Mutating an antibody Fv against a LuxR-type helix-turn-helix protein

A lone tryptophan, the only one in the target's sequence, sits near the end of a helix and marks the site where this antibody is modelled to dock. The target is an HTH luxR-type domain-containing protein from Streptosporangiales, possibly just one domain of it. All structures and outcomes here are computed, with each effect resting on a structure predictor's score for the interface and none on measurement.

Target sequence: MRVDDPTRMGLSKREAEVMELIATGHSNGEIAQRLFLSEKTVKNHVNRIYAKLGVESRDTAIGRWLGTTRSDDA

Starting Fv: VH: EVQLQQSGAELVRPGASVKLSCTASGFTLTDYQMHWVKQRPEQGLEWIGRIFPKYGSIRYAPKFQDKATITADTSSNTAYLQLSSLTSEDTAVYYCTRADWRTLGAMAYWGQGTTLTVSS VL: DIQMTQTTSSLSASLGDRVTISCRASQDVINFLNWYQQKPDGTVKLLIYYASDLASGVPSRFSGSGSGTDYSLTISNLEQEDIATYFCQQGLQGLATFGGGTKVEIK

This is the structural model for those sequences.
Amino acid sequence: MRVDDPTRMGLSKREAEVMELIATGHSNGEIAQRLFLSEKTVKNHVNRIYAKLGVESRDTAIGRWLGTTRSDDA
Amino acid sequence: EVQLQQSGAELVRPGASVKLSCTASGFTLTDYQMHWVKQRPEQGLEWIGRIFPKYGSIRYAPKFQDKATITADTSSNTAYLQLSSLTSEDTAVYYCTRADWRTLGAMAYWGQGTTLTVSS
Amino acid sequence: DIQMTQTTSSLSASLGDRVTISCRASQDVINFLNWYQQKPDGTVKLLIYYASDLASGVPSRFSGSGSGTDYSLTISNLEQEDIATYFCQQGLQGLATFGGGTKVEIK
Repeated sequence: MRVDDPTRMGLSKREAEVMELIATGHSNGEIAQRLFLSEKTVKNHVNRIYAKLGVESRDTAIGRWLGTTRSDDA
Repeated sequence: EVQLQQSGAELVRPGASVKLSCTASGFTLTDYQMHWVKQRPEQGLEWIGRIFPKYGSIRYAPKFQDKATITADTSSNTAYLQLSSLTSEDTAVYYCTRADWRTLGAMAYWGQGTTLTVSS
Repeated sequence: DIQMTQTTSSLSASLGDRVTISCRASQDVINFLNWYQQKPDGTVKLLIYYASDLASGVPSRFSGSGSGTDYSLTISNLEQEDIATYFCQQGLQGLATFGGGTKVEIK
């Protein structure tokens, strides 16, 4: 149970790794290759990430993850 | 070729403000995370903050939240660091850097640095 | 706040030595840990990203290792041009924190 890293916004360790790679501009295929996962597994992680962040798009997920001056954890 | 050209050395009085610039060539500044890093004489590197214009994202280290203002001007392809209420503690070299997706967000490109001296 | 600690502020070594520099994060940085080299003239270059990946143009005598909170940079065969200060840096969520640096000098 890996739920108490405050920098992860409620994501698991693996989900945070995937989200970081999304935020740096990687496709699901590139993420799969880097993490030694299938693309299906990455897509499942992405879906769980979106649910946990409360977003429905990749760009919105990136914006939420990176944050702004006042609306984030600052 | 990717280049970051920083503005020239500044000599300023305590209490003033200064605006340092970092002009990008070889890439569109709005597509990248641009960071500012401070280094006081004989000290380590300190992260000031970062702007990512594409996502409207600006973040600061807590220490610099009330000292620094980071902006970008897309028309001139230039990032700026404004420092307010200058003291001798602000005497340092200031670097601008660009993160890169190929290096997973690491600061792959560094400007030459701008020396700021705050002196009475 | 994620804090980065390099407990060794300077070290002396001989040419040809194997040098290892340690870096500890206050929490798991999930391999988003980078290493930079700053030469005496102030020039900064990225050496290692994602804990162990070599940046373009960096000699293979440099390597990175570690996971979780504990990371290391190794120079397998110290050369004169490797006299520099080395900084680790965590990069989660588009934030950054540098370690205090480790200065490498010739004995």

Antibody residues carry HC for the heavy chain or LC for the light chain, and unprefixed residues belong to the target. Numbering runs sequentially along each chain, without an antibody numbering scheme.

At the start, CDR-H2 lies along the target from D59 to T69, and CDR-H3 rests against L21, H26 and R34. The light chain covers the helix running from K13 past E20, with CDR-L3 also reaching the tryptophan, W65. Each variant is compared with the parent, the best design up to that point.

LC I30→L, in CDR-L1, has an essentially neutral predicted effect, and the parent stays. Both side chains lie against K13, A16 and E17. This helix surface seems to accept either branching pattern in a hydrophobe of this size.

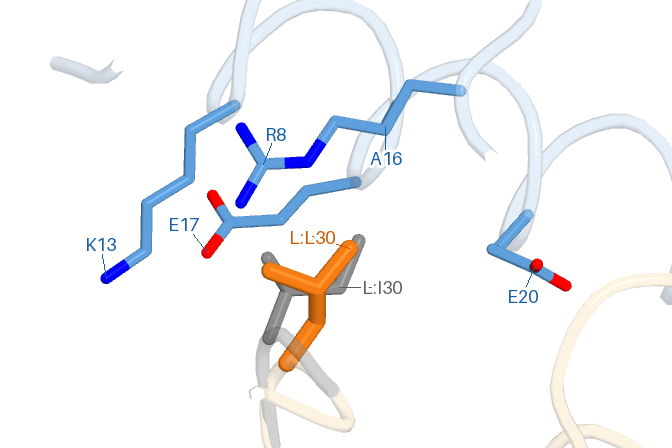
LC I30→L beside target K13, A16 and E17, with the old side chain gray, the new one orange and target residues blue. Only one of the repeated predictions is pictured each time, with dashes for its possible hydrogen bonds; the discussion ignores those that don't recur across predictions.

HC R59→K, in CDR-H2, is inferior by the score. Arginine hydrogen-bonds to the backbone of L66 and leans on T68, whereas lysine cannot be placed reliably. Positive charge alone is apparently insufficient, although the uncertain model limits any structural explanation.

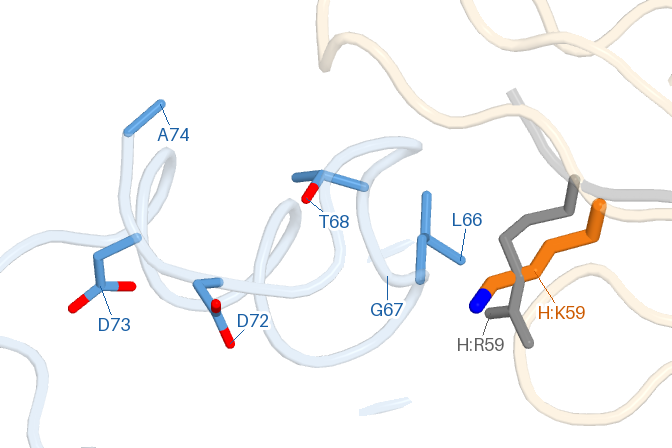
HC R59→K with target L66, G67 and T68.

For HC G56→R, also in CDR-H2, the predicted effect is positive, and this variant becomes the parent. Glycine only grazes T68, and arginine only grazes T68 and T69. Such faint contacts do not explain the gain.

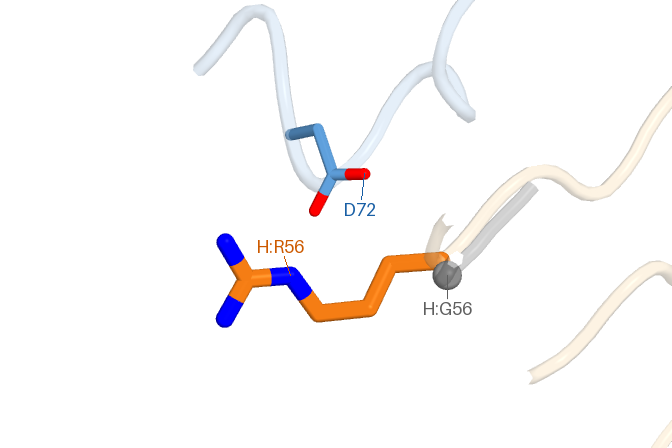
HC G56→R with target D72.

LC Q93→R, in CDR-L3, is superior by the score and is carried forward too. Glutamine rests on W65 and uses its main chain to hydrogen-bond to E20. Arginine keeps both contacts, reaches M9 and bonds to the W65 backbone, as glutamine did in the starting model. Its advantage may be a longer stalk for packing that still ends in a hydrogen-bond donor.

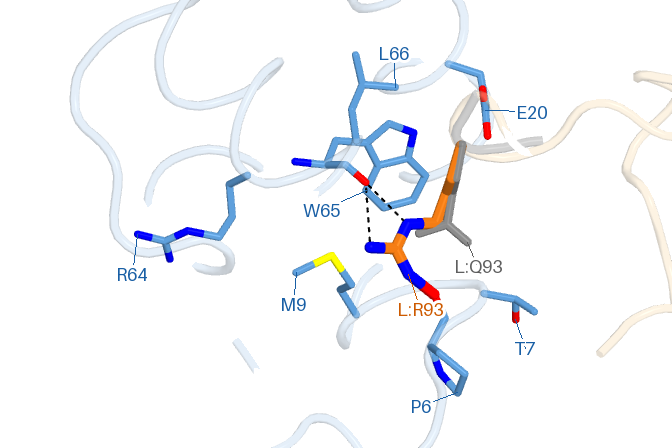
LC Q93→R among target M9, E20 and W65.

With LC R93→L, the predicted effect is strongly negative. Leucine retains the W65 packing and the main-chain bond to E20, and it touches V3, D4 and P6, while LC Y50 gains a hydrogen bond to E17. However, the M9 contact and the bond to the W65 backbone disappear. Nonpolar contact seems a poor substitute for arginine's reach and polar tip, so arginine stays.

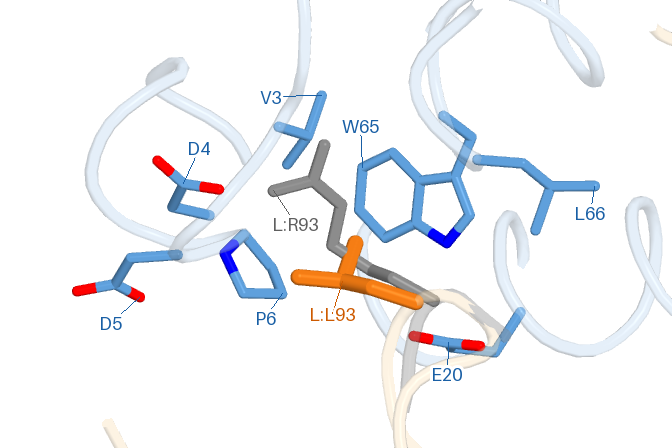
LC R93→L with target V3, D4, P6, E20 and W65.

HC Y55→V, in CDR-H2, is far inferior by the score. Tyrosine lies over D59, I62 and G63 and hydrogen-bonds to D59. Valine touches the same residues without that bond, and HC R59 picks up contact with G67. A small branched side chain probably covers this helix face much less fully than a flat ring.

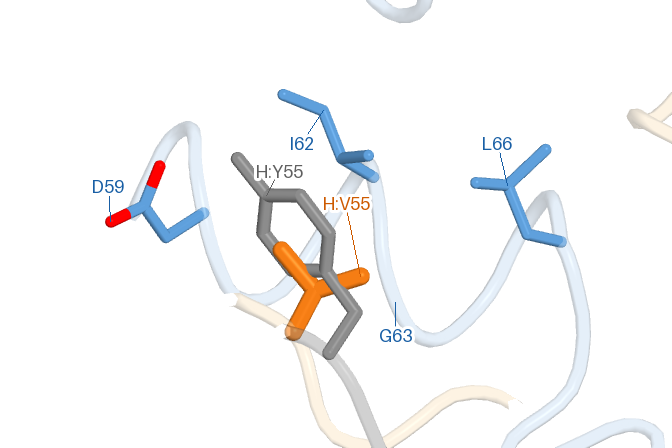
HC Y55→V against target D59, I62 and G63.

The predicted effect of HC R59→L is strongly negative. Leucine cannot donate arginine's hydrogen bond to the L66 backbone and merely brushes L66 and T69. HC S57 also loses a bond to that backbone. Together with the lysine result, this suggests that the end of the target helix suits arginine's long, flat guanidinium-tipped side chain.

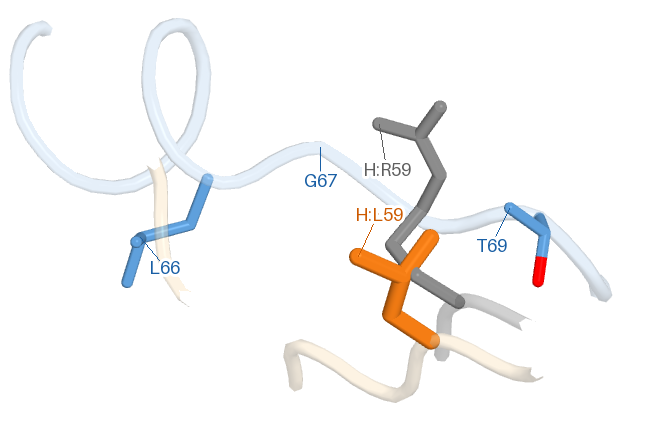
HC R59→L near target L66, G67 and T69.

LC G94→M, in CDR-L3, comes out inferior by the score. Glycine hardly meets L66, while methionine settles against A23, T24 and L66, and HC Y55 gains contact with L66 as well. The added contacts do not account for the loss. The loop may need glycine's flexibility or small size.

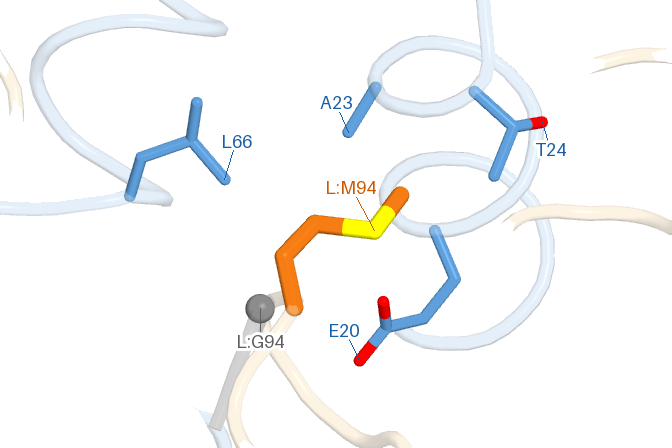
LC G94→M beside target A23, T24 and L66.

HC Y55→R has a negative predicted effect. Arginine forms a salt bridge with D59, bonds to its backbone and still touches I62. It gives up tyrosine's contact with G63, and HC S57 loses its bond to the L66 backbone. Pairing charges apparently does not make up for removing the ring.

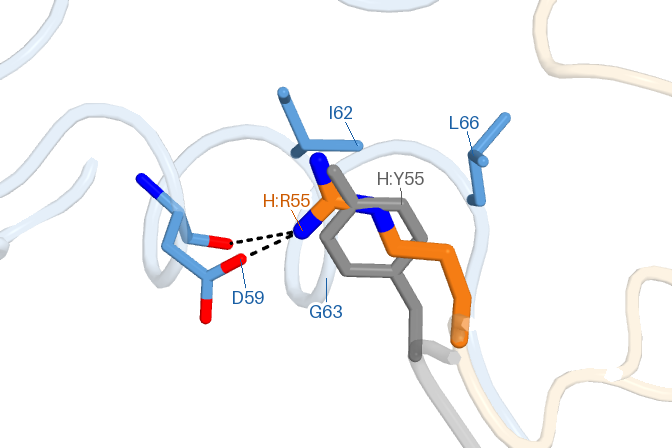
HC Y55→R with target D59, I62 and G63.

By the score, HC K54→Q in CDR-H2 is inferior to the parent. Neither residue holds a lasting contact with the target, so direct interactions offer no explanation. Lysine might contribute a longer-range attraction to the acidic D59.

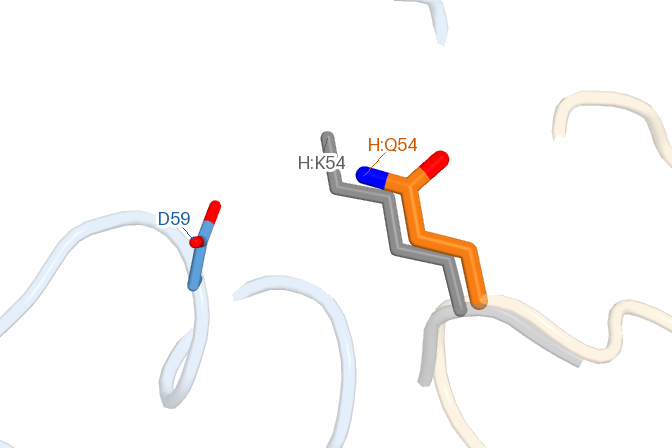
HC K54→Q and target D59.

For LC D28→Y, in CDR-L1, the predicted effect is negative. Aspartate's salt bridge with K13 gives way to simple packing by tyrosine. Elsewhere, HC R59 meets G67, and LC F32 and LC Y50 engage E17, without rescuing the variant. The target lysine seems better served by an opposite charge than by a ring.

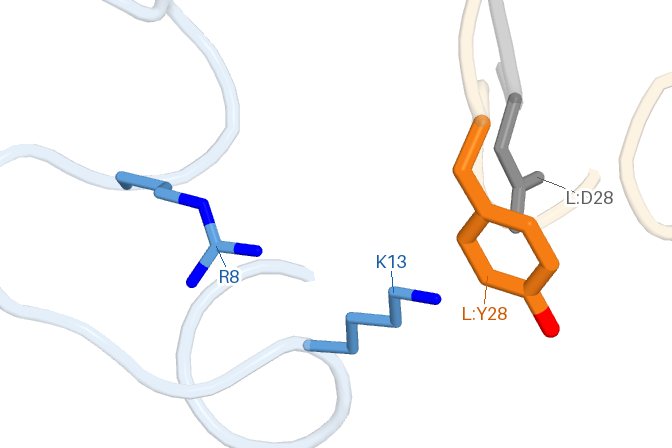
LC D28→Y near target R8 and K13.

HC W101→K, in CDR-H3, is superior by the score and becomes the parent. Tryptophan only skims T24 and H26. Lysine lies along G25 and H26, bonds to H26 through its main chain and forms a salt bridge with E30. Meanwhile, LC F32 and LC Y50 gain contacts with E17, HC L104 leaves H26, and LC Y50 leaves R34. A flexible cation probably suits this loop and its neighboring glutamate better than a bulky, poorly engaged ring.

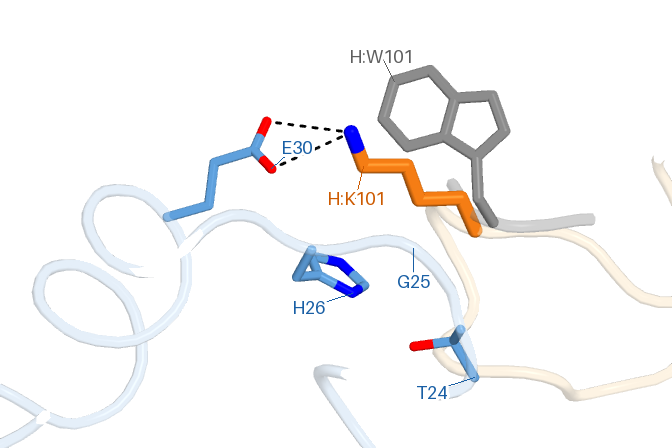
HC W101→K with target T24, G25, H26 and E30.

LC L92→F, in CDR-L3, leaves the score about level and is not kept. Phenylalanine preserves leucine's packing on E20 and adds T7 and W65, but LC I30 loses touch with A16. There appears to be room for a ring here, with no net reward.

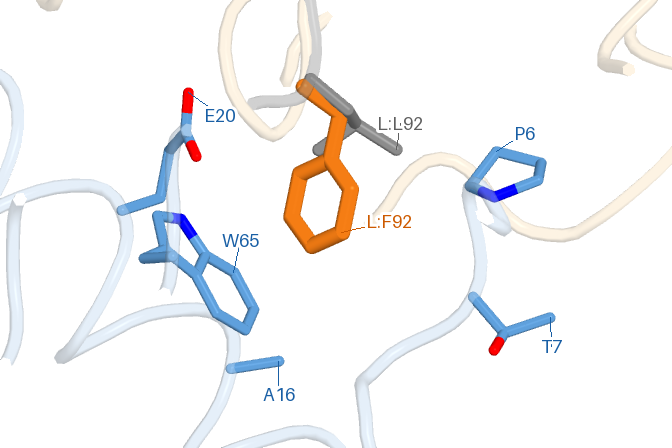
LC L92→F among target T7, A16, E20 and W65.

HC L104→V, in CDR-H3, also has little predicted effect, so leucine remains. The shorter side chain trades contacts with L21 and R34 for one with H26, while LC Y50 returns to R34. These shifts may offset each other.

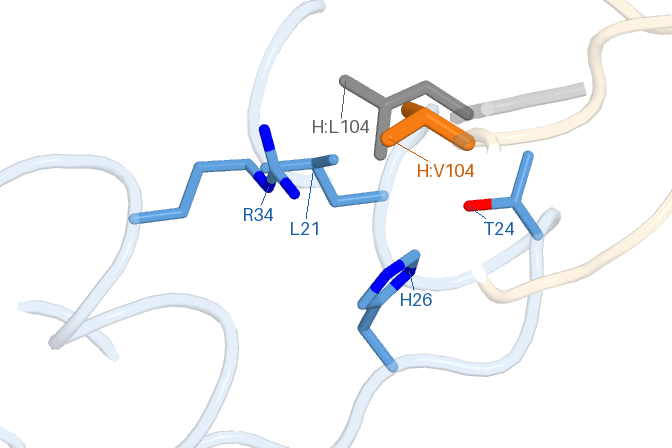
HC L104→V with target L21, H26 and R34.

HC Y55→F is on a par with the parent, which is retained. Without the hydroxyl, the hydrogen bond to D59 is gone, but the ring still covers D59 and I62 and also meets G63. Set beside valine and arginine, this points to the aromatic ring as the useful part of tyrosine.

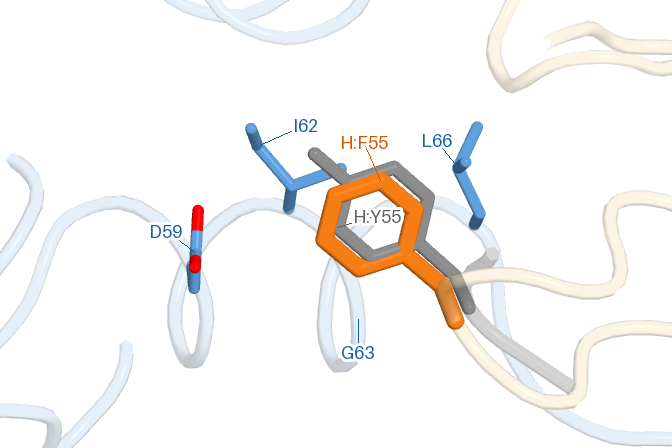
HC Y55→F against target D59, I62 and G63.

HC S57→D, in CDR-H2, has a strongly negative predicted effect. Serine hydrogen-bonds to the backbone of G67, whereas aspartate just rests on T68. The main-chain bonds that HC R56 makes with T69 in this parent vanish too. A likely cause is that a carboxylate cannot replace the hydroxyl as a donor and is unwelcome near backbone carbonyls.

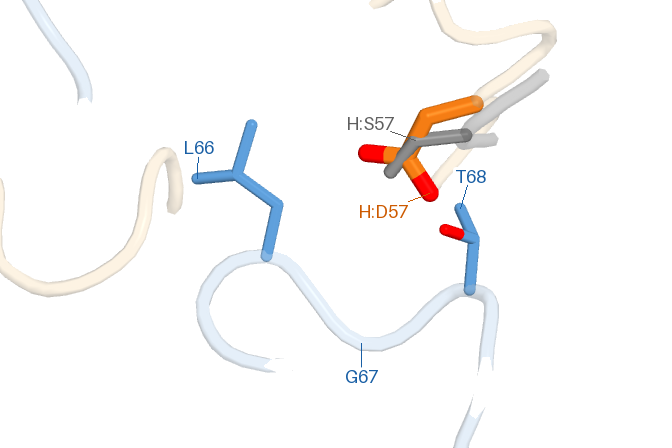
HC S57→D beside target L66, G67 and T68.

Reverting with HC R56→G makes no clear difference to the score, and arginine stays. The main-chain bonds to T69 give way to a glancing contact with T68. Arginine's earlier advantage is therefore not evident in this parent, which has since changed at other positions.

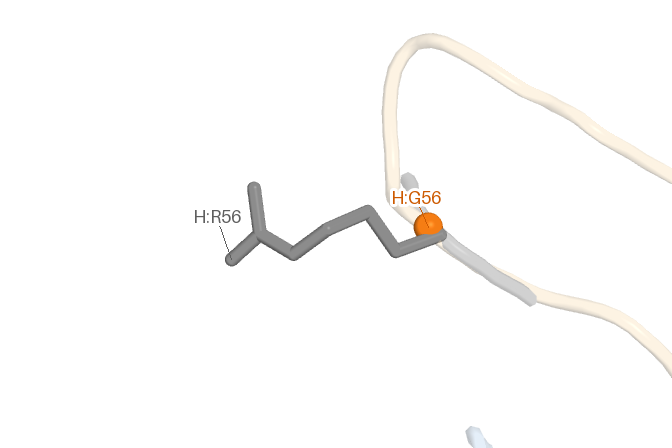
HC R56→G, with no target residue close enough to be drawn.

The predicted effect of HC R56→L is likewise neutral, leaving the parent unchanged. Leucine also loses the bonds to T69 and only brushes T68. Since three very different residues score alike, neither this side chain nor those bonds seem essential.

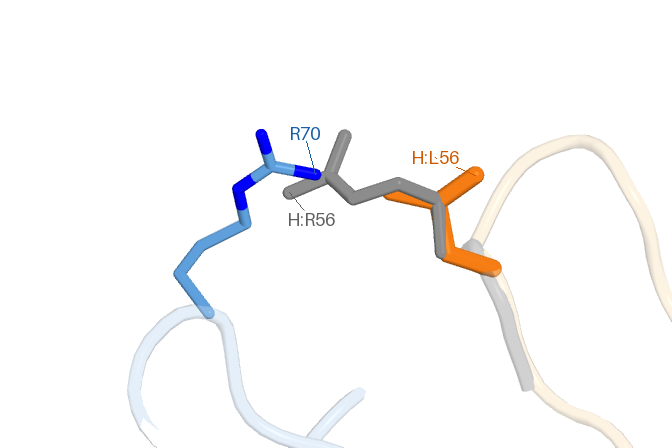
HC R56→L with target R70.

The best design overall is HC G56→R + HC W101→K + LC Q93→R. It is far superior to the starting Fv by the score, and its interface is predicted with confidence.

Final Fv: VH: EVQLQQSGAELVRPGASVKLSCTASGFTLTDYQMHWVKQRPEQGLEWIGRIFPKYRSIRYAPKFQDKATITADTSSNTAYLQLSSLTSEDTAVYYCTRADKRTLGAMAYWGQGTTLTVSS VL: DIQMTQTTSSLSASLGDRVTISCRASQDVINFLNWYQQKPDGTVKLLIYYASDLASGVPSRFSGSGSGTDYSLTISNLEQEDIATYFCQQGLRGLATFGGGTKVEIK

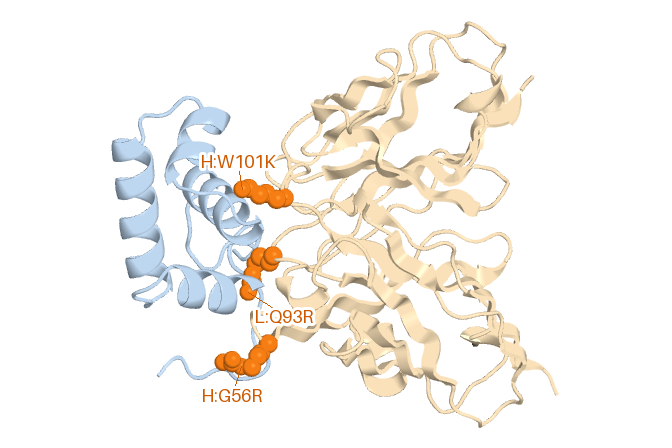
The final complex, with the target pale blue, the antibody pale orange and the side chains that differ from the start as orange spheres.

Against this target, the predictions favor hydrogen-bond donors facing the exposed backbone from W65 to G67: arginine at LC 93 and HC 59, and serine at HC 57. They favor an aromatic ring at HC 55 over D59 and I62, lysine at HC 101 opposite E30, and aspartate at LC 28 opposite K13. Lysine at HC 54 and glycine at LC 94 are also preferred, for less evident reasons. In the final model, HC R50 and HC F52 hold L66, LC F32 and LC Y50 meet E17, and LC D53 pairs with R34, though none of these was mutated.

The hydrophobes at LC 30, LC 92 and HC 104 tolerate the modest swaps tried, and HC 56 is permissive in the final design. The predictions argue against replacing either backbone-bonding arginine with leucine, exchanging HC R59 for lysine, placing an acid at HC 57, removing the ring at HC 55, or adding bulk at LC 28 or LC 94 merely to gain contact.